Target, adenosylcobinamide kinase from Lachnospiraceae: MELYIGGYAQGKLDYVLKKSGCGLDSVVDGALEDFADIGQGKEIINHFHEWFFLKLQQKEEPEKIIKQILSKRKDLIIISNEVGCGIVPMEETQREYRERLGRCLCDIAEKADRVERIISGLGQKIK

Starting nanobody, numbered sequentially along the chain: QVQLQESGGGLVQAGDSLRLSCAASGRDFSTYSMGWFRQAPGKEREFVAGISADARSTHYADFVKGRFTISRDNVKNTVYLQMNSLKPEDTAVYYCAASIFQEVNTREGMYIYWGQGTQVTVSS

Computed backbone of the complex, before any changes:
Amino acid sequence: MELYIGGYAQGKLDYVLKKSGCGLDSVVDGALEDFADIGQGKEIINHFHEWFFLKLQQKEEPEKIIKQILSKRKDLIIISNEVGCGIVPMEETQREYRERLGRCLCDIAEKADRVERIISGLGQKIK
Amino acid sequence: QVQLQESGGGLVQAGDSLRLSCAASGRDFSTYSMGWFRQAPGKEREFVAGISADARSTHYADFVKGRFTISRDNVKNTVYLQMNSLKPEDTAVYYCAASIFQEVNTREGMYIYWGQGTQVTVSS
Repeated sequence: MELYIGGYAQGKLDYVLKKSGCGLDSVVDGALEDFADIGQGKEIINHFHEWFFLKLQQKEEPEKIIKQILSKRKDLIIISNEVGCGIVPMEETQREYRERLGRCLCDIAEKADRVERIISGLGQKIK
Repeated sequence: QVQLQESGGGLVQAGDSLRLSCAASGRDFSTYSMGWFRQAPGKEREFVAGISADARSTHYADFVKGRFTISRDNVKNTVYLQMNSLKPEDTAVYYCAASIFQEVNTREGMYIYWGQGTQVTVSS
């Protein structure tokens, strides 16, 4: 599986679509959908960081959920913002979110075949 | 931390227009996407309109059908909802909300800062 990260509005989805040759119909939007029903026609998880936030708000364990999904779907592409580099978290929920998402992305990156950072629409291969 | 205060609600007749305002206080208003939600009596709160942090993207619920326009002024830290051609079905408490994300979000769970709401009543 592959991981693509970067900041807001860096063109991550467009980059991944071009590189993979996948169409928009293969994309699951983590802001709108649950990943439990990832069908064979879905190849790309976009907005993983927003899905992660929603799961924490619902008092679920997104780290366990994504680990189980990736054990069954080894060819998925995950797109996420790098959350953090803020000066000081303002609320406990924001601090917990940043720490848990950051750790989860590190675990995903360790197991990924490819990791890229997207800056202004350009990919920088990290792994 | 962000505090939100809505204003501009009231009683109007069907076909009238209203403009809702949402004043934001706190730091980094321009880093949050903003949304309007509404809740009619006995119903769940529902998404009305959203605008990205940089104001380049907007999204509207299907029931809006071009009648409402969301906008923002990042200098005045204010979000607006222009509501035209109001119908009795638009009667609800309208809430302004802010998300920690910069992109438009239609799901209520993505918003962590909420105003107290302003009542809009549309008589037939």

All structures and binding effects here are computed by a prediction model, not measured in a laboratory.

## Variant 1

The nanobody takes phenylalanine in place of Tyr32 (CDR1), which grazes target Met90, and proline in place of Arg107 (CDR3), which rests against target Leu32 and Leu54. Computed binding goes down sharply from the starting design, which remains the reference. No reliable pose emerges, so contacts cannot explain the loss.

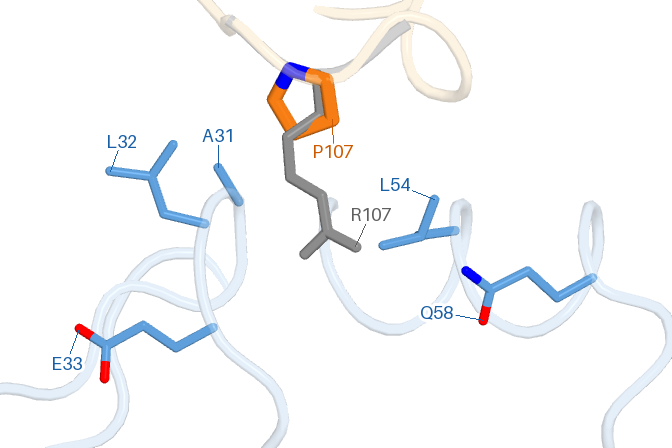
Proline in place of Arg107, overlaid on the earlier pose near target Leu32 and Leu54, with the old side chain gray, the new orange and target residues blue. Each close-up shows one of several predicted models, with close polar atoms joined by dashes; the description keeps to bonds found in a majority of the models.

## Variant 2

CDR3 receives arginine in place of Asn105, proline in place of Arg107 and threonine in place of Ile112. Asn105 brushes target Ala31 and Glu50; Arg107 contacts the target leucines; Ile112 meets target Phe53 and Gln94.

Computed binding is about level, and the reference stays. Arg105 forms a salt bridge to target Glu50 and a hydrogen bond to target His47. Thinner contacts at 107 and 112, and binder Glu103's lost bond to His47, may offset this.

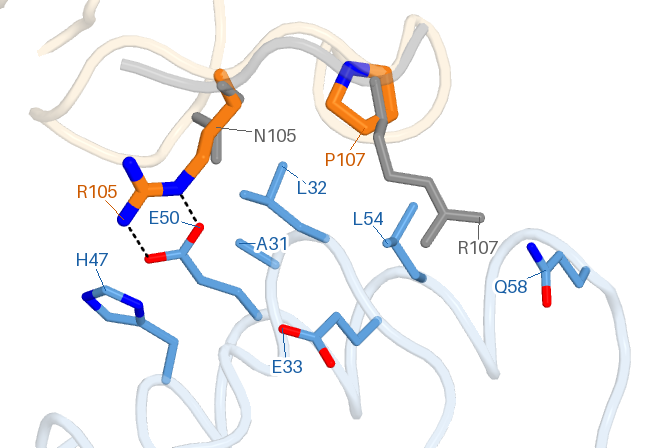
Proline at 107 and arginine at 105, with target Ala31, His47 and Glu50.

## Variant 3

This CDR3 has arginine in place of Asn105, alanine in place of Gly109 and leucine in place of Met110. Asn105 and Gly109 only skim the target, while Met110 lies against its Glu50 and Leu54.

The calculation shows no real preference, so nothing is kept. Arg105 again engages target Glu50 and His47, and Leu110 covers target Phe53 and Leu54. The contacts leave the absence of a gain unexplained.

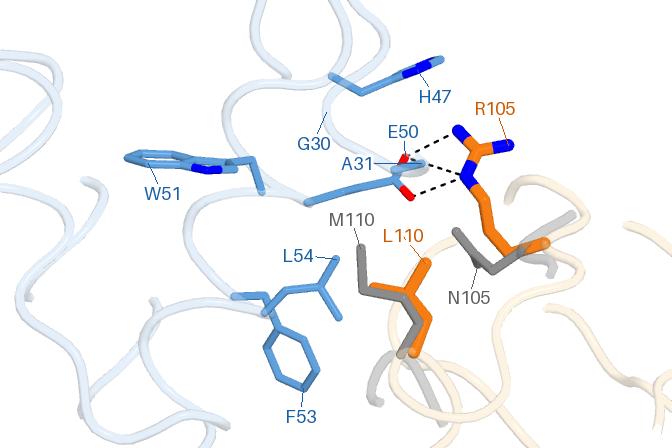
Leucine at 110 and arginine at 105, with target His47, Glu50, Phe53 and Leu54.

## Variant 4

The swaps are lysine in place of Asp54 (CDR2), asparagine in place of Phe101 and glycine in place of Asn105 (both CDR3). Asp54 grazes target Tyr8, Asn105 is peripheral, and Phe101 nestles among target His49, Glu50, Phe53 and Tyr97.

The variant is far less likely to bind, by the model, and is dropped. Its placement is uncertain. Removing a ring from an aromatic patch is a plausible cause, though not isolated.

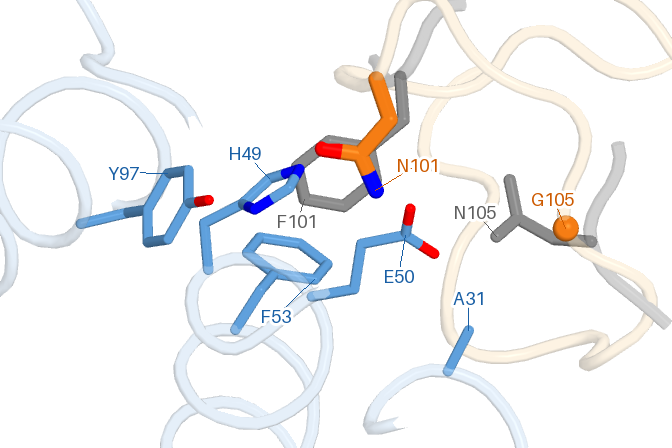
Asparagine at 101 and glycine at 105, with target His49, Glu50, Phe53 and Tyr97.

## Variant 5

CDR3 carries leucine in place of Met110, which contacts target Glu50 and Leu54, and threonine in place of Ile112, which contacts target Phe53 and Gln94.

The pair brings a predicted gain and becomes the reference. Leu110 keeps methionine's partners and adds target Ala31, Thr112 makes only light contact, and binder Asp54 settles against target Tyr8. The less flexible leucine may suit this nonpolar spot, but the credit is shared.

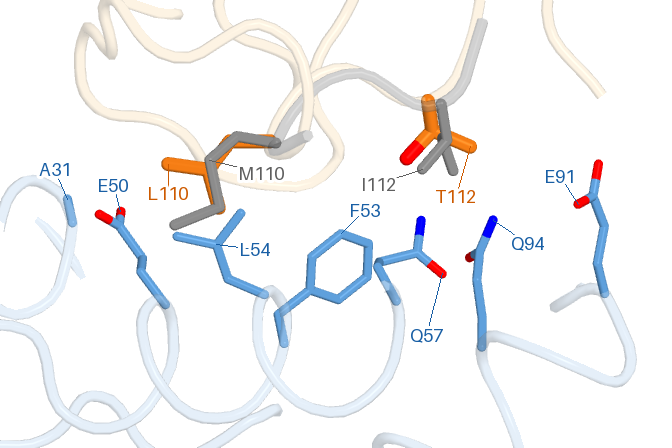
Leucine at 110 and threonine at 112, with target Ala31, Phe53, Leu54 and Gln94.

## Variant 6

CDR2 takes histidine in place of Ser57, which has no steady contact. CDR3 takes arginine in place of Asn105, near target Ala31 and Glu50, and proline in place of Arg107, on target Leu32 and Leu54.

Computed binding goes up, and all three swaps carry forward. Arg105 bridges target Asp29 and Glu50 and hydrogen-bonds to target His47. Pro107 lies on target Ala31 and Leu32. Binder His57 grazes target Tyr8, to which binder Ser52 gains a hydrogen bond. Proline's rigidity may help hold arginine between the acids.

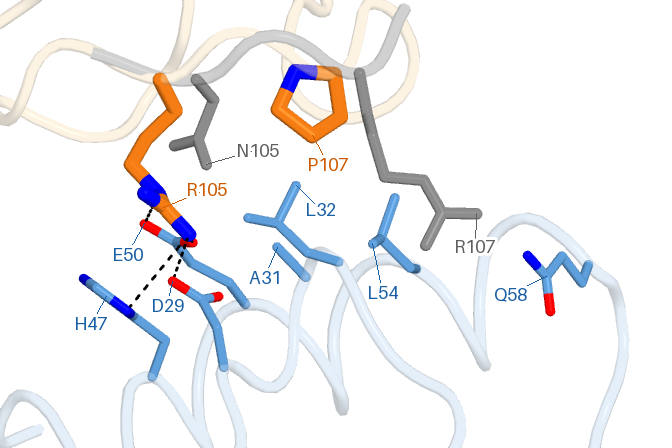
Arginine at 105 and proline at 107, with target Asp29, Leu32, His47 and Glu50.

## Variant 7

Glycine goes in place of Ala55 (CDR2), which lacks steady contact, and arginine in place of Pro107, which sits on target Ala31 and Leu32.

A large predicted loss leaves the reference standing. Arg107 touches only lightly, Arg105 loses target Asp29, and binder Ser52 and Asp54 lose their hydrogen bonds to target Tyr8. Both swaps allow more backbone motion, which may loosen the loops.

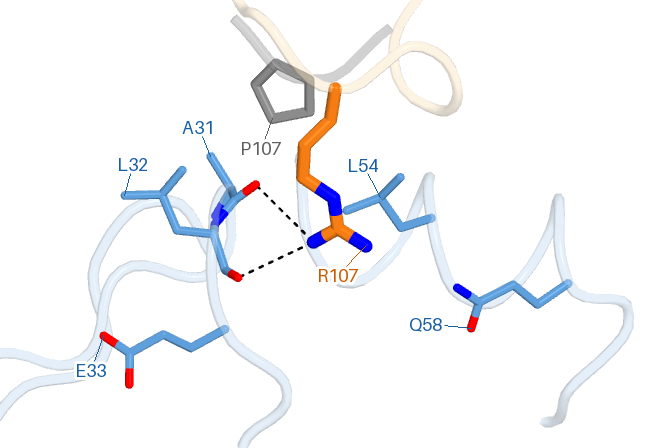
Arginine at 107, with target Ala31, Leu32 and Glu33.

## Variant 8

CDR1 gets glutamine in place of Arg27 and lysine in place of Tyr32, residues that brush target Met90 and Gln94 respectively. CDR3 gets alanine in place of Val104, which has no steady partner.

The calculation favors this variant, making it the reference. None of the new side chains touches the target consistently, so contacts do not account for the gain.

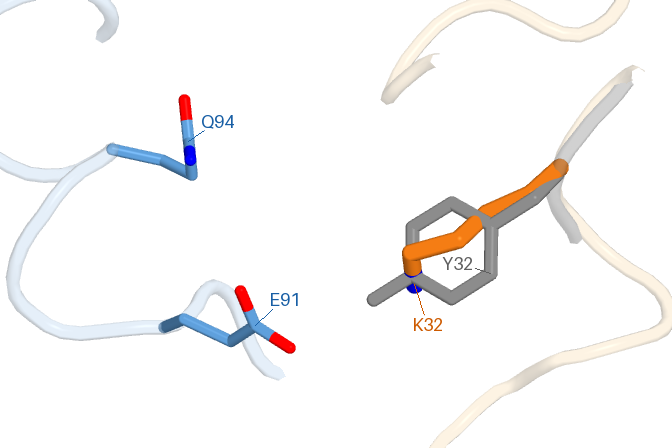
Lysine at 32, with target Glu91 and Gln94.

## Variant 9

CDR3 has isoleucine in place of Phe101, from the aromatic patch, and phenylalanine in place of Leu110, which meets target Glu50 and Leu54.

These swaps are predicted to destabilize the complex greatly and are discarded. Phe110 reaches more of the target, but Ile101 misses target His49, and hydrogen bonds from binder Glu103 and Arg105 to target His47, and from binder Ser52 to target Tyr8, disappear. Altered shapes may displace these polar partners.

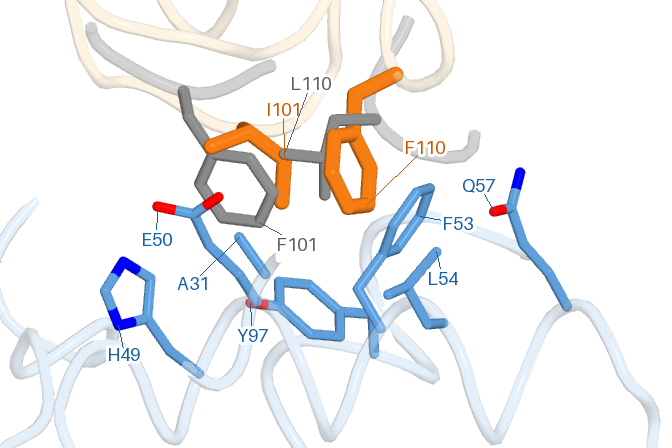
Isoleucine at 101 and phenylalanine at 110, with target His49, Phe53, Leu54 and Tyr97.

## Variant 10

The nanobody receives arginine in place of His57, proline in place of Gln102 (CDR3) and arginine in place of Pro107. His57 grazes target Tyr8, Gln102 presses on it, and Pro107 covers target Ala31 and Leu32.

Computed binding drops steeply; the reference holds. Arg57 loses contact, Pro102 keeps Tyr8, and Arg107 hydrogen-bonds to target Leu32's backbone. As in variant 7, binder Arg105 loses target Asp29, suggesting that Pro107 supports this salt bridge.

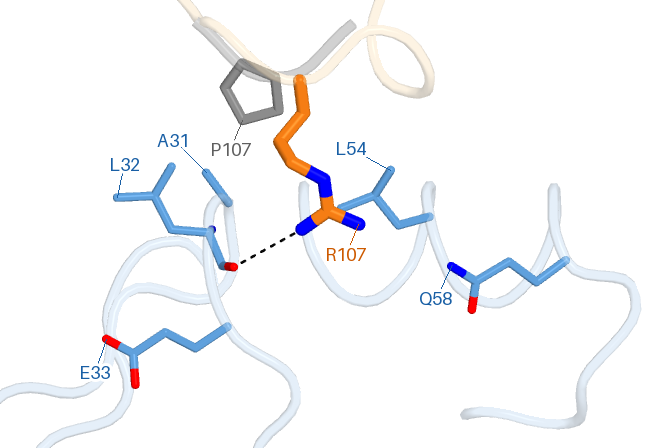
Arginine at 107, with target Ala31, Leu32 and Leu54.

## Variant 11

In CDR3, threonine goes in place of Glu103 and valine in place of Thr106. Glu103 contacts target Tyr8 and hydrogen-bonds to target His47, close to the like-charged target Glu50. Thr106 skims target Leu32.

The variant is strongly disfavored by the calculation and set aside. Val106 has no steady contact, and both Thr103 and Arg105 lack bonds to His47. Glutamate's reach may matter more than its repulsion.

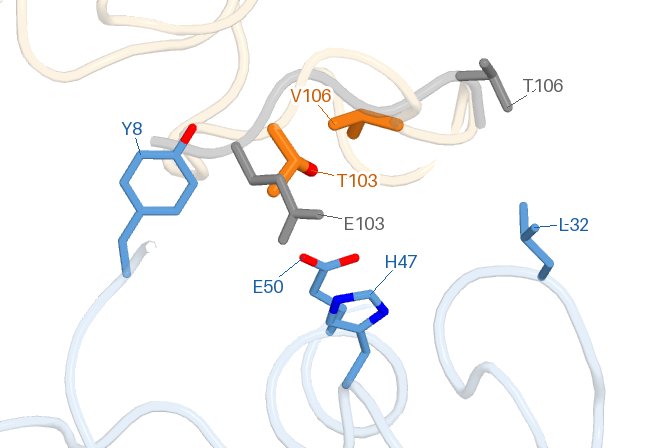
Threonine at 103 and valine at 106, with target Tyr8, His47 and Glu50.

## Variant 12

CDR3 takes tyrosine in place of Gln102, lysine in place of Arg105 and alanine in place of Leu110. The old residues meet, respectively, target Tyr8; Asp29, His47 and Glu50; and Glu50 and Leu54.

The predicted loss is large, and the reference is unchanged. No dependable pose results. Lysine may be unable to reproduce arginine's spread of hydrogen bonds, and alanine offers little nonpolar surface.

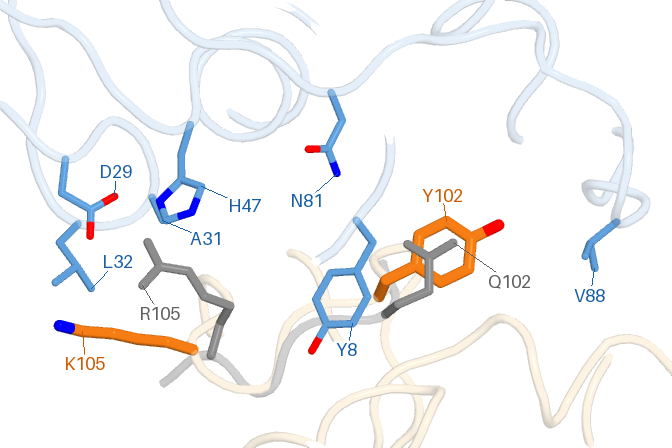
Lysine at 105 and tyrosine at 102, with target Tyr8, Asp29 and His47.

## Variant 13

The swaps put aspartate in place of Ser52 (CDR2), which hydrogen-bonds to target Tyr8, alanine in place of Phe101, on the aromatic patch, and aspartate in place of Leu110, beside target Glu50 and Leu54.

By the model, this variant is much less likely to bind, so it is dropped. The pose is unresolved. Alanine probably leaves the patch bare, while Asp110 could repel target Glu50.

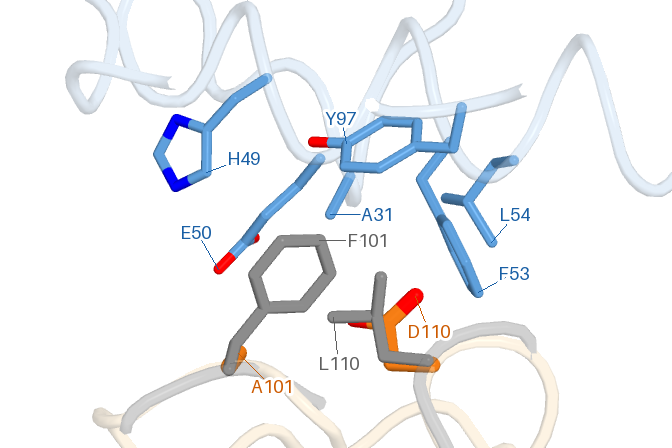
Alanine at 101 and aspartate at 110, overlaid on the earlier pose with target Glu50, Phe53 and Leu54.

## Variant 14

CDR2 has histidine in place of Ser52 and lysine in place of Asp54, both hydrogen-bonding partners of target Tyr8. CDR3 has valine in place of Ile100, which contacts target Phe53, Gln94 and Tyr97.

Computed binding falls far below the reference, which stays. With no trustworthy pose, crowding around Tyr8 and valine's shorter reach are only possible explanations.

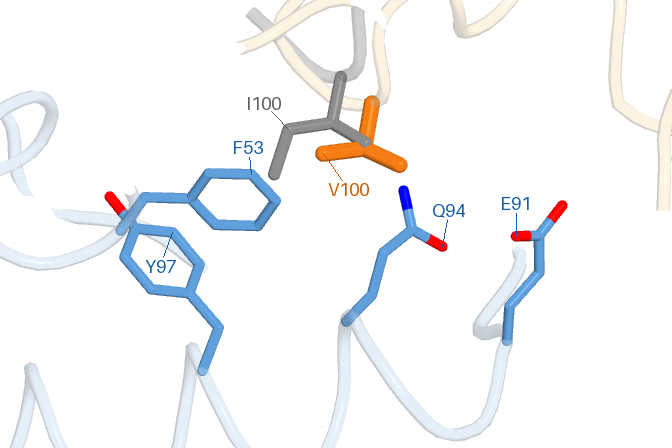
Valine at 100, with target Phe53, Gln94 and Tyr97.

## Variant 15

The nanobody carries glycine in place of Ser52, threonine in place of Phe101 and valine in place of Leu110. The originals engage target Tyr8, the aromatic patch, and target Glu50 and Leu54, respectively.

The calculation heavily disfavors the set, and it is not kept. No firm pose is found. Each side chain shrinks, probably leaving gaps.

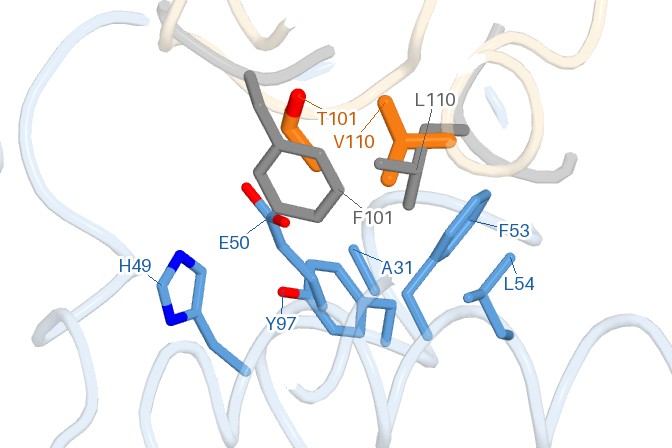
Threonine at 101 and valine at 110, with target His49, Phe53, Leu54 and Tyr97.

## What the predictions favor

The best design is variant 8, which includes the swaps of variants 5 and 6. It has a confidently modelled interface and a large predicted gain over the start.

Final sequence: QVQLQESGGGLVQAGDSLRLSCAASGQDFSTKSMGWFRQAPGKEREFVAGISADARHTHYADFVKGRFTISRDNVKNTVYLQMNSLKPEDTAVYYCAASIFQEARTPEGLYTYWGQGTQVTVSS

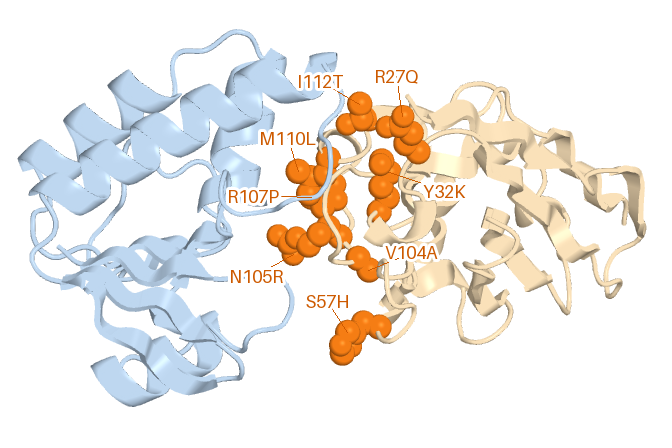
The final complex, target pale blue and binder pale orange, with side chains changed from the start as orange spheres.

The predictions favor nonpolar CDR3 side chains on the target's helices: Ile100 and Phe101 against target Phe53 and Tyr97, and a medium-sized Leu110 against target Leu54. Alongside, they favor Arg105 between target Asp29 and Glu50, accompanied by a rigid Pro107 on target Ala31 and Leu32.

Hydrogen-bonding side chains complete the modelled interface: binder Glu103 and Arg105 to target His47, binder Ser52 and Asp54 to target Tyr8, and binder Tyr113, never varied, to target Glu91 and Gln94.

Since swaps always come in groups, individual preferences are inferences. The calculations argue against removing the ring at 101, putting a small, acidic or bulky residue at 110, replacing Pro107 once Arg105 is present, and disturbing the partners of target Tyr8 and His47.